Side-chain replacements in a minibinder against a Wolinella succinogenes protein

The target, a dienelactone hydrolase domain-containing protein: MRKTIIIIHEIYGITENLKKLSKELEAKGYRVVLPSLFLDNYSGDNEEYSYKKYFAEVGFDNSIGKIDKIIEKNGADSIVLIGFSIGATLAWMKSNDLRIKGVIGFYGSRIRNNLLINPLIPTKLYFCNEATFEVDTLIEKLRIKNNLELTKIKGDHGFYSKLLFNHNMIQETNKIIFNDLDKIYINI

The starting 66-residue binder: SEEAYAEFLFENVKPTLFSVLGFTEEEAEAAFEPFDAEDLKNIRKAVEKYKRTGDDSIFRKAVFQV

The predicted pose of the binder on its target:
């Protein structure tokens, strides 16, 4: 089966770092789908504008609908979702979908609002410390669930969009992704 | 009810979303739909800190970091 990675972006749209990650994954033999959740393919760096635009024009329900269509279109493939921030929460919301072989999520802070999901597939979540809620409490609530690995990482929320691609935090995150993908696809 | 309490908290923080962050009513409704009462209590605490100190940094993070 073809190994297909669906990357789900943050509020900023498809950033240069996500494009570079996609190219590195393709060089490793993965097929990569990097969809824009925005109808107009918005990409930007302004946090306040991007946030308001995402929730006014897209939101979680429309995002899930788009992701479902992409999963359906790629139904012959072994699909793994990778998400950052809102993208991690969206990937989490799909972790009980057996059409998917794995989920990798980074700093999905709104996972705290989606605790009824129980993963049916290998799910690996990485959390930064958050200024506005207790991440350790969220981790403890999640720890009882099956199919779930939970890890705290360094960095500020949103670092994958905000740092230069060659920054150590980005490169360490890329190594995590490559290792996790190897493990997920070996066990299929 | 928990839903009524969340609505009360949301109405409490809305004026600060409008005046400090420039939200419209529609933007606030869309952005805050998934928040529960615990989240809204944390946002209210950040609003109270802003009103007391002028420091909106925690309030901005509570709203924008999703």
């Amino acid at each position: 089966m073809r190994k297909t990675i669906i990357i789900i972006h943050e509020i900023y749209g498809i950033t240069e770092n996500l494009k570079k990650l996609s190219k590195e994954l393709e060089a490793k033999g993965y097929r990569v789908v990097l969809p824009s959740l925005f109808l107009d393919n918005y990409s930007g760096d302004n946090e306040e504008y991007s946030y308001k635009k995402y929730f006014a024009e897209v939101g979680f329900d429309n995002s899930i609908g788009k992701i479902d269509k992409i999963i359906e279109k790629n139904g012959a493939d072994s699909i793994v979702l990778i998400g950052f921030s809102i993208g991690a929460t969206l990937a989490w919301m799909k972790s009980n979908d057996l059409r998917i072989k794995g989920v990798i999520g980074f700093y999905g802070s709104r996972i705290r609002n989606n605790l009824l999901i129980n993963p049916l597939i290998p799910t690996k979540l990485y959390f930064c410390n958050e200024a506005t809620f207790e991440v350790d409490t969220l981790i403890e609530k999640l720890r009882i669930k099956n199919n779930l690995e939970l890890t705290k990482i360094k960095g500020d929320h949103g670092f994958y969009s905000k740092l230069l691609f060659n920054h150590n935090m980005i490169q360490e995150t890329n190594k995590i992704i490559f290792n996790d993908l190897d493990k997920i696809y070996i066990n299929i | 009810s928990e839903e009524a309490y969340a609505e009360f908290l949301f109405e409490n923080v809305k004026p600060t979303l409008f005046s400090v962050l420039g939200f419209t009513e529609e933007e606030a409704e869309a952005a805050f739909e998934p928040f529960d009462a615990e989240d809204l209590k944390n946002i209210r605490k950040a609003v109270e800190k802003y009103k007391r100190t002028g420091d909106d940094s925690i309030f901005r993070k509570a709203v924008f970091q999703v």

The site was largely helical. It combined the target's aromatic Y51, F55 and F60 with acidic E47 and E48 and basic K52, R110 and R112, while loops contributed E130, A131, T132 and H157. All structures and binding effects described here were computed, not measured. Every replacement was made in the binder, and each mutant was compared with the parent sequence, the best design up to that point.

Q65G was disfavored by the calculation. Near the binder's C-terminus, Q65 had rested against target H157 and made a backbone hydrogen bond to target S109. Glycine kept the bond but lost the H157 contact, and may also have loosened the tail.

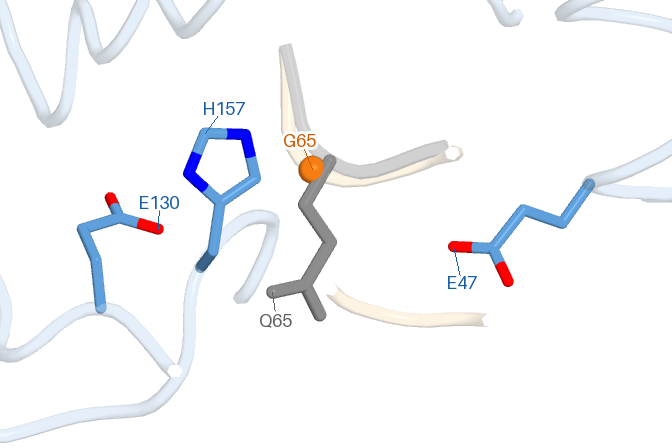
Q65G near target E47, E130 and H157, with the old side chain gray, the new one orange and target residues blue. Here and below, any dashes link polar atoms that lie close in one sampled model; only those that persist from model to model count as bonds in the text.

The calculation strongly disfavored R60V. In the binder's fourth helix, R60 had formed a salt bridge with target E48, which short, uncharged valine cannot do. No reliable pose emerged, suggesting that the charge pair helped position the binder.

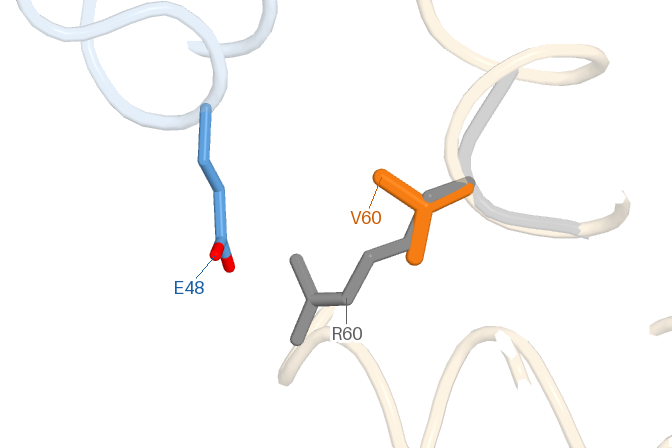
R60V beside target E48.

F23Y/A62D was also strongly disfavored. Binder loop residue F23 had lain against target Y51 and K52, and A62, in the fourth helix, against target T132. The mutant could not be placed with confidence. Either the added hydroxyl or a carboxylate near the target's acidic residues could have been responsible.

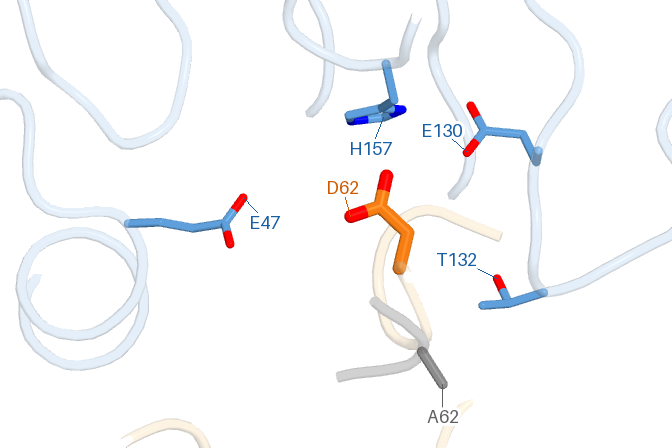
A62D laid onto the earlier pose, with target E47, E130, T132 and H157.

F64I was disfavored. Isoleucine in the fourth helix still met target E47, E48 and Y51, as the ring had, but neighboring binder residues A62 and V63 lost their packing against target T132 and Y51. Binder Q65 traded its hydrogen bond to target S109 for bonds to R110 and R112. A branched side chain apparently seated this end of the helix less well than a flat ring.

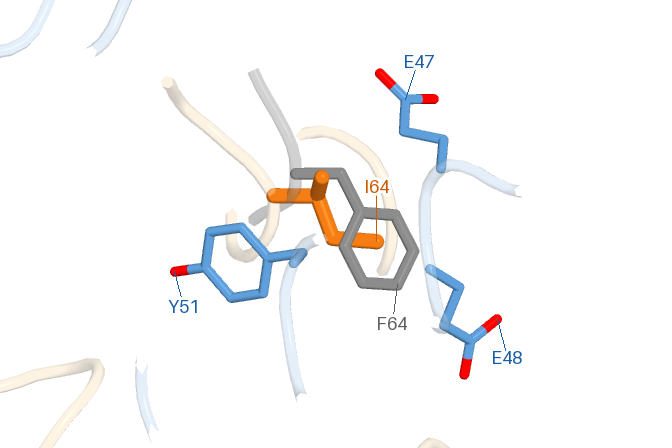
F64I among target E47, E48 and Y51.

L21N was strongly disfavored by the calculation. L21, in the first helix, had hydrogen-bonded to target K52 through its backbone, yet the mutant had no dependable pose. Asparagine offers the same backbone, so that contact did not explain the result; its lower helix propensity and greater polarity may have unsettled the binder locally.

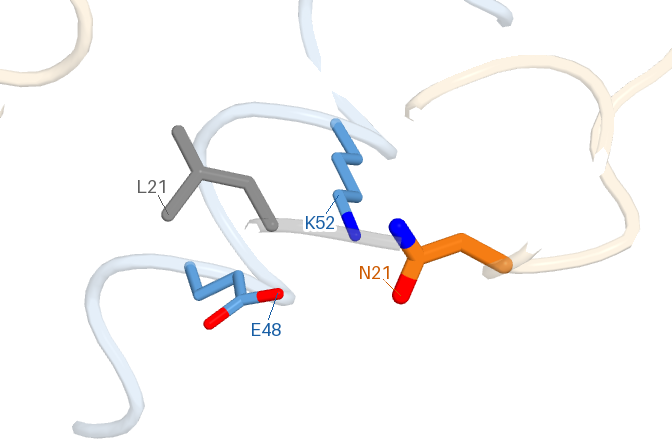
L21N laid onto the earlier pose, with target E48 and K52.

F35W left the calculated outcome essentially unchanged, and the parent sequence was kept. The larger ring at this loop position still leaned on target R110. Binder A31 gained a backbone hydrogen bond to that arginine, while binder Q65 let go of target S109 and H157. Gains and losses seemed to cancel.

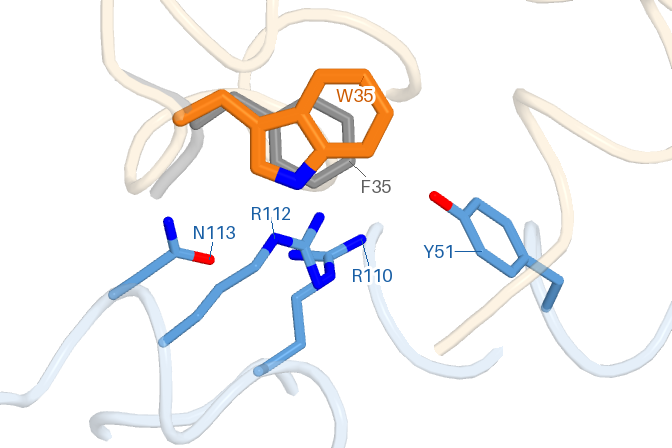
F35W with target Y51, R110, R112 and N113.

The calculation disfavored L21Y/E27D. Tyrosine preserved the backbone bond to target K52 and added contact with target E48. In the second helix, however, E27 had lain along target K52, whereas the shorter aspartate touched target A56 instead. Losing an acidic neighbor for the lysine was a plausible cost, though the replacements were not separated.

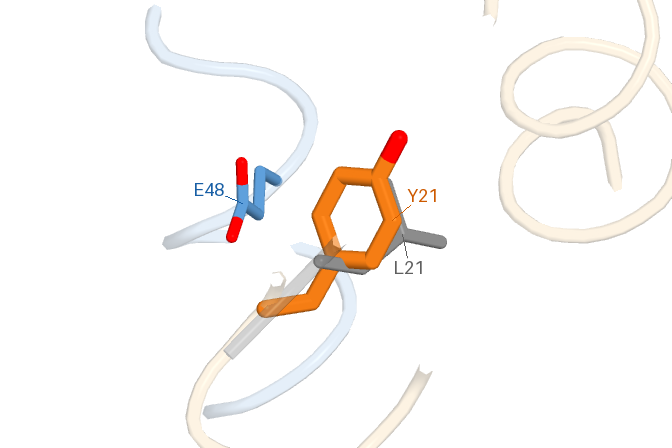
L21Y beside target E48.

F64Y was neither favored nor disfavored, so the parent sequence stood. Tyrosine met the same target residues as phenylalanine, E47, E48 and Y51. The position evidently had room for a hydroxyl on the ring but drew no clear benefit from it.

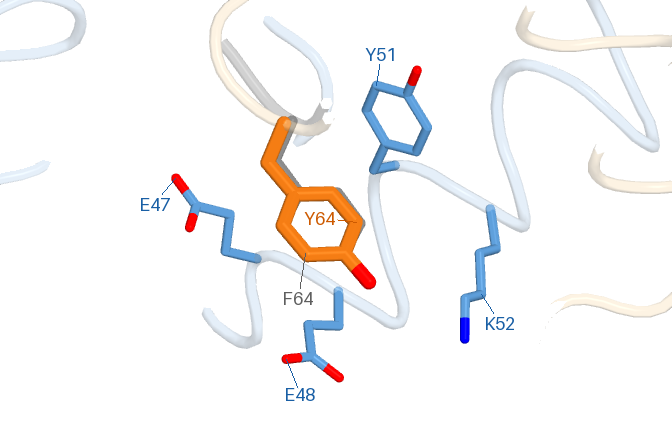
F64Y with target E47, E48, Y51 and K52.

K61D/A62W was strongly disfavored. In the fourth helix, K61 had only grazed target A131 and T132, while A62 sat against T132. No credible pose was found. Tryptophan may have crowded that target loop, or the charge reversal may have been poorly tolerated near target E130.

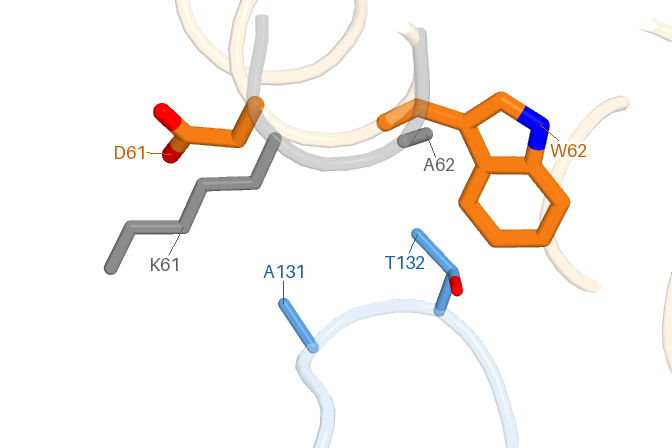
K61D/A62W beside target A131 and T132.

L21R/F23V was disfavored by the calculation. The backbone bond from position 21 to target K52 disappeared, as did the packing of position 23 against target Y51 and K52, and neither new residue held a steady contact. The binder shifted: its E27 gained a salt bridge to target K52, but its A31 left target Y51 and F55. The original pair probably helped hold the binder over this aromatic patch.

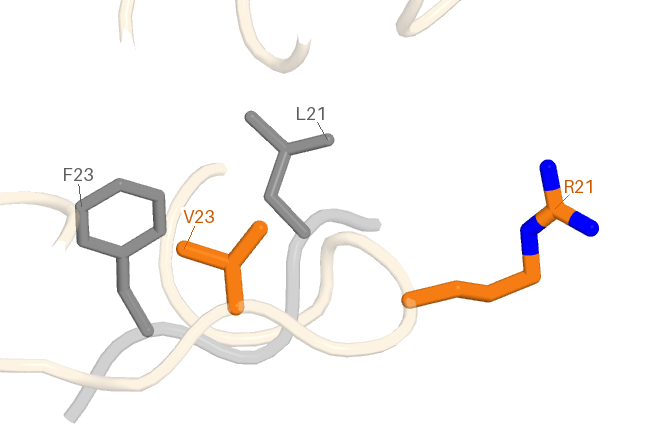
L21R/F23V, with the old binder laid onto the new pose and no target residue close enough to draw.

The calculation strongly disfavored F64R. Arginine might have paired with target E47 or E48, both touched by the phenylalanine, but the mutant had no convincing pose. This suggested that a ring against target Y51 and the carbon portions of the glutamates mattered more than complementary charge.

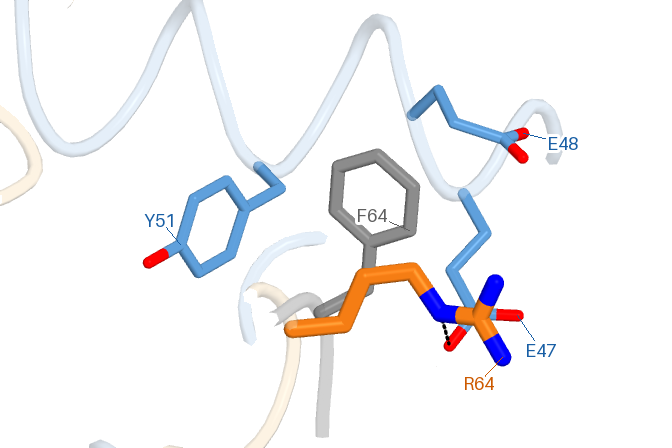
F64R with target E47, E48 and Y51.

V63P was strongly disfavored as well. V63 had both nestled against target Y51 and hydrogen-bonded to it through the backbone. Proline lacks an amide hydrogen and tends to disrupt helices, so distortion of the fourth helix was a likely reason that the pose became uncertain.

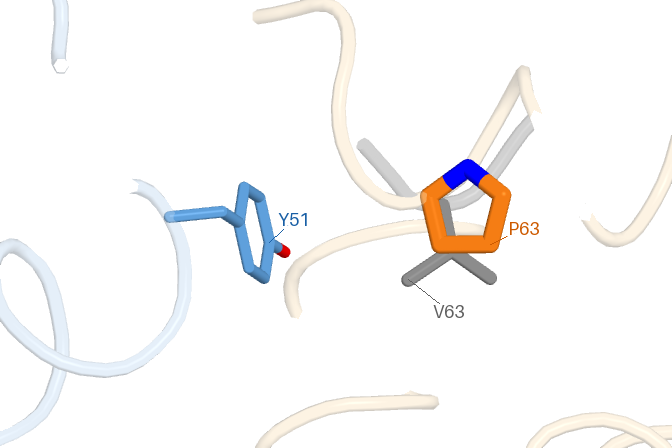
V63P beside target Y51.

E27R/R60Y was strongly disfavored by the calculation, and no trustworthy pose remained. It put a positive charge where binder E27 had touched target K52, and removed the arginine that paired with target E48. The result agreed with R60V, although repulsion at position 27 could also have contributed.

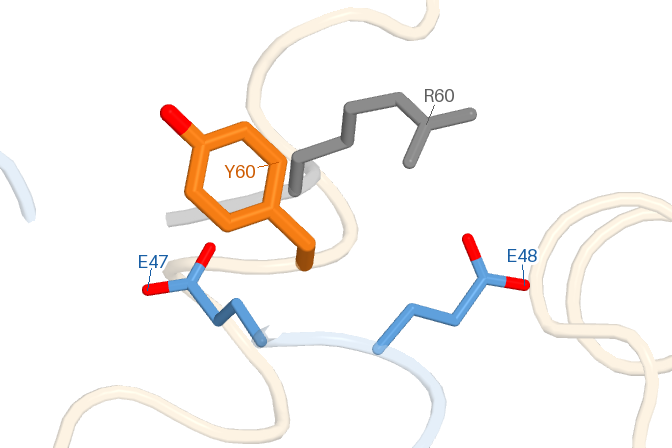
R60Y laid onto the earlier pose, with target E47 and E48.

F35L was strongly favored by the calculation and became the parent sequence. Leucine kept the loop's packing against target R110, while binder Q65 lost its backbone bond to target S109. These contacts did not explain the gain. Since tryptophan had made little difference, a smaller aliphatic group may simply have fitted better along the arginine than either ring.

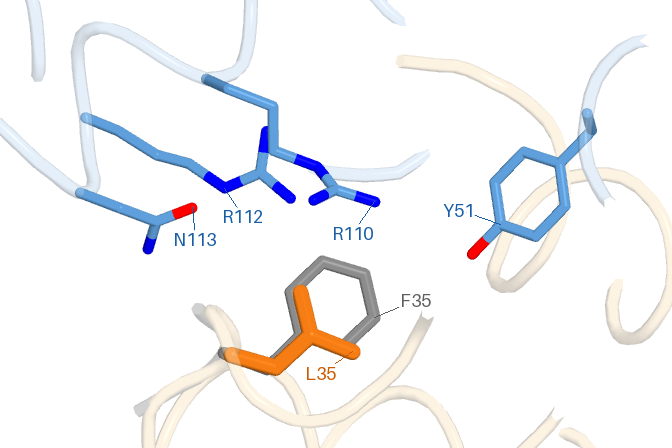
F35L with target Y51, R110, R112 and N113.

The calculation favored N42T/F59L, which joined F35L in the parent sequence. Position 42, in the third helix, only brushed target T132 before and after, and position 59, in the fourth, had no lasting target contact. Binder G22 regained a backbone hydrogen bond to target K52 seen in the starting design. The benefit was probably indirect, through the binder's own packing, and could not be assigned to either replacement.

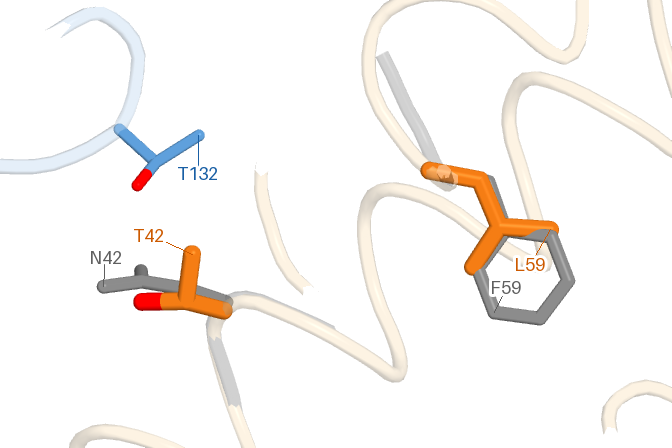
N42T/F59L with target T132.

F64I, made in this new parent sequence, was strongly disfavored. The phenylalanine now reached target K52 as well as E47, E48 and Y51, and isoleucine lost that extra contact. Binder G22, P34 and A62 also parted from target K52, F60 and T132, respectively. New hydrogen bonds to target R110 and R112 did not compensate, again pointing to a need for the ring.

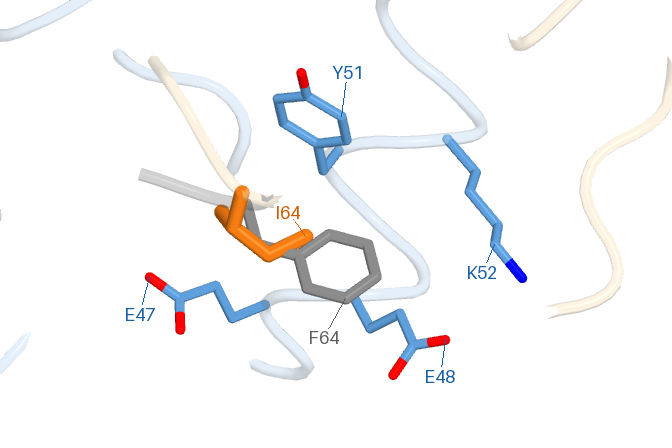
F64I with target E47, E48, Y51 and K52.

P34I/Q65N was disfavored by the calculation. Loop residue P34 had touched target F60, and isoleucine reached target Y51 and F55 too. Asparagine turned the glancing contacts of Q65 into hydrogen bonds with target S109, E130 and R110. However, binder A31 lost target Y51 and F55, and binder D39 lost its bond to target N113 while gaining a salt bridge to R110. The new contacts may have displaced better ones.

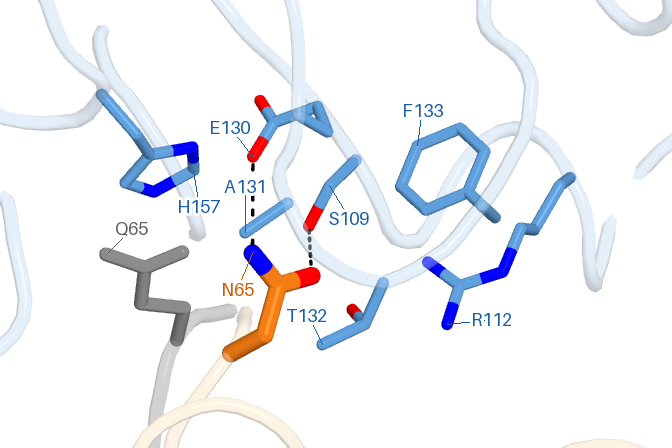
Q65N with nearby target residues including S109, R112, E130, T132 and H157.

The calculation strongly disfavored A31L/A62E. Like the alanines, leucine in the second helix met target Y51 and F55, and glutamate in the fourth met target T132. Yet binder G22 lost its bond to target K52, and binder F23 and F64 lost contact with target Y51 and E47, respectively. One or both larger side chains may have pushed the surfaces apart.

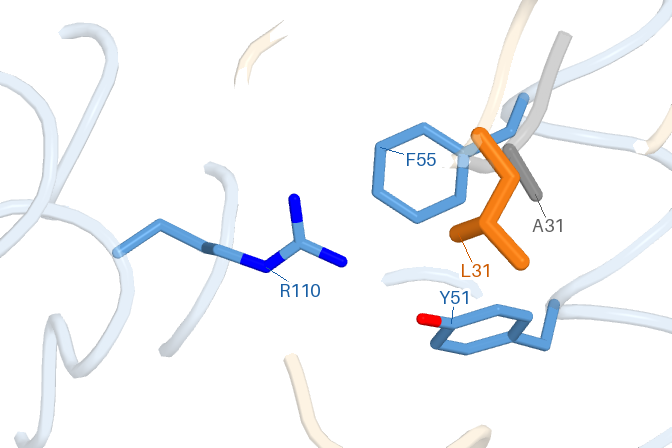
A31L with target Y51, F55 and R110.

The best design overall carried F35L/N42T/F59L. It was strongly favored over the starting binder and had a confidently predicted interface.

Its sequence: SEEAYAEFLFENVKPTLFSVLGFTEEEAEAAFEPLDAEDLKTIRKAVEKYKRTGDDSILRKAVFQV

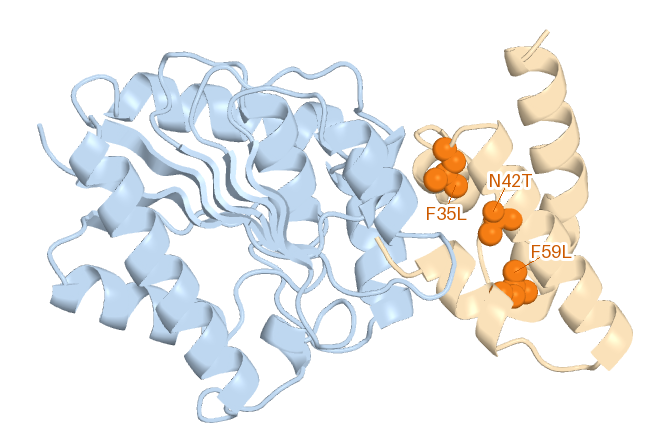
The final complex, with the target pale blue, the binder pale orange and side chains differing from the start as orange spheres.

For this target, the predictions favored a binder that wrapped Y51 and its neighbors with nonpolar side chains. On the binder, that meant an aromatic ring at 64, phenylalanine or tyrosine, supported by F23, A30, A31, V63 and V66. They favored leucine at 35 against target R110, arginine at 60 opposite target E48, and leucine over asparagine at 21, where the backbone met target K52. Binder E27 beside target K52 and the salt bridge from binder D39 to target R112 were retained, though neither was tested alone. T42 and L59 were favored as a pair.

The predictions argued against isoleucine or arginine at binder position 64, proline at 63, glycine at 65 and removal of the charge at 60. Mutants enlarging A31 or A62 also fared badly, although always with another replacement present. Added contacts offered no assurance of better predicted binding, particularly when packing around target Y51 was lost.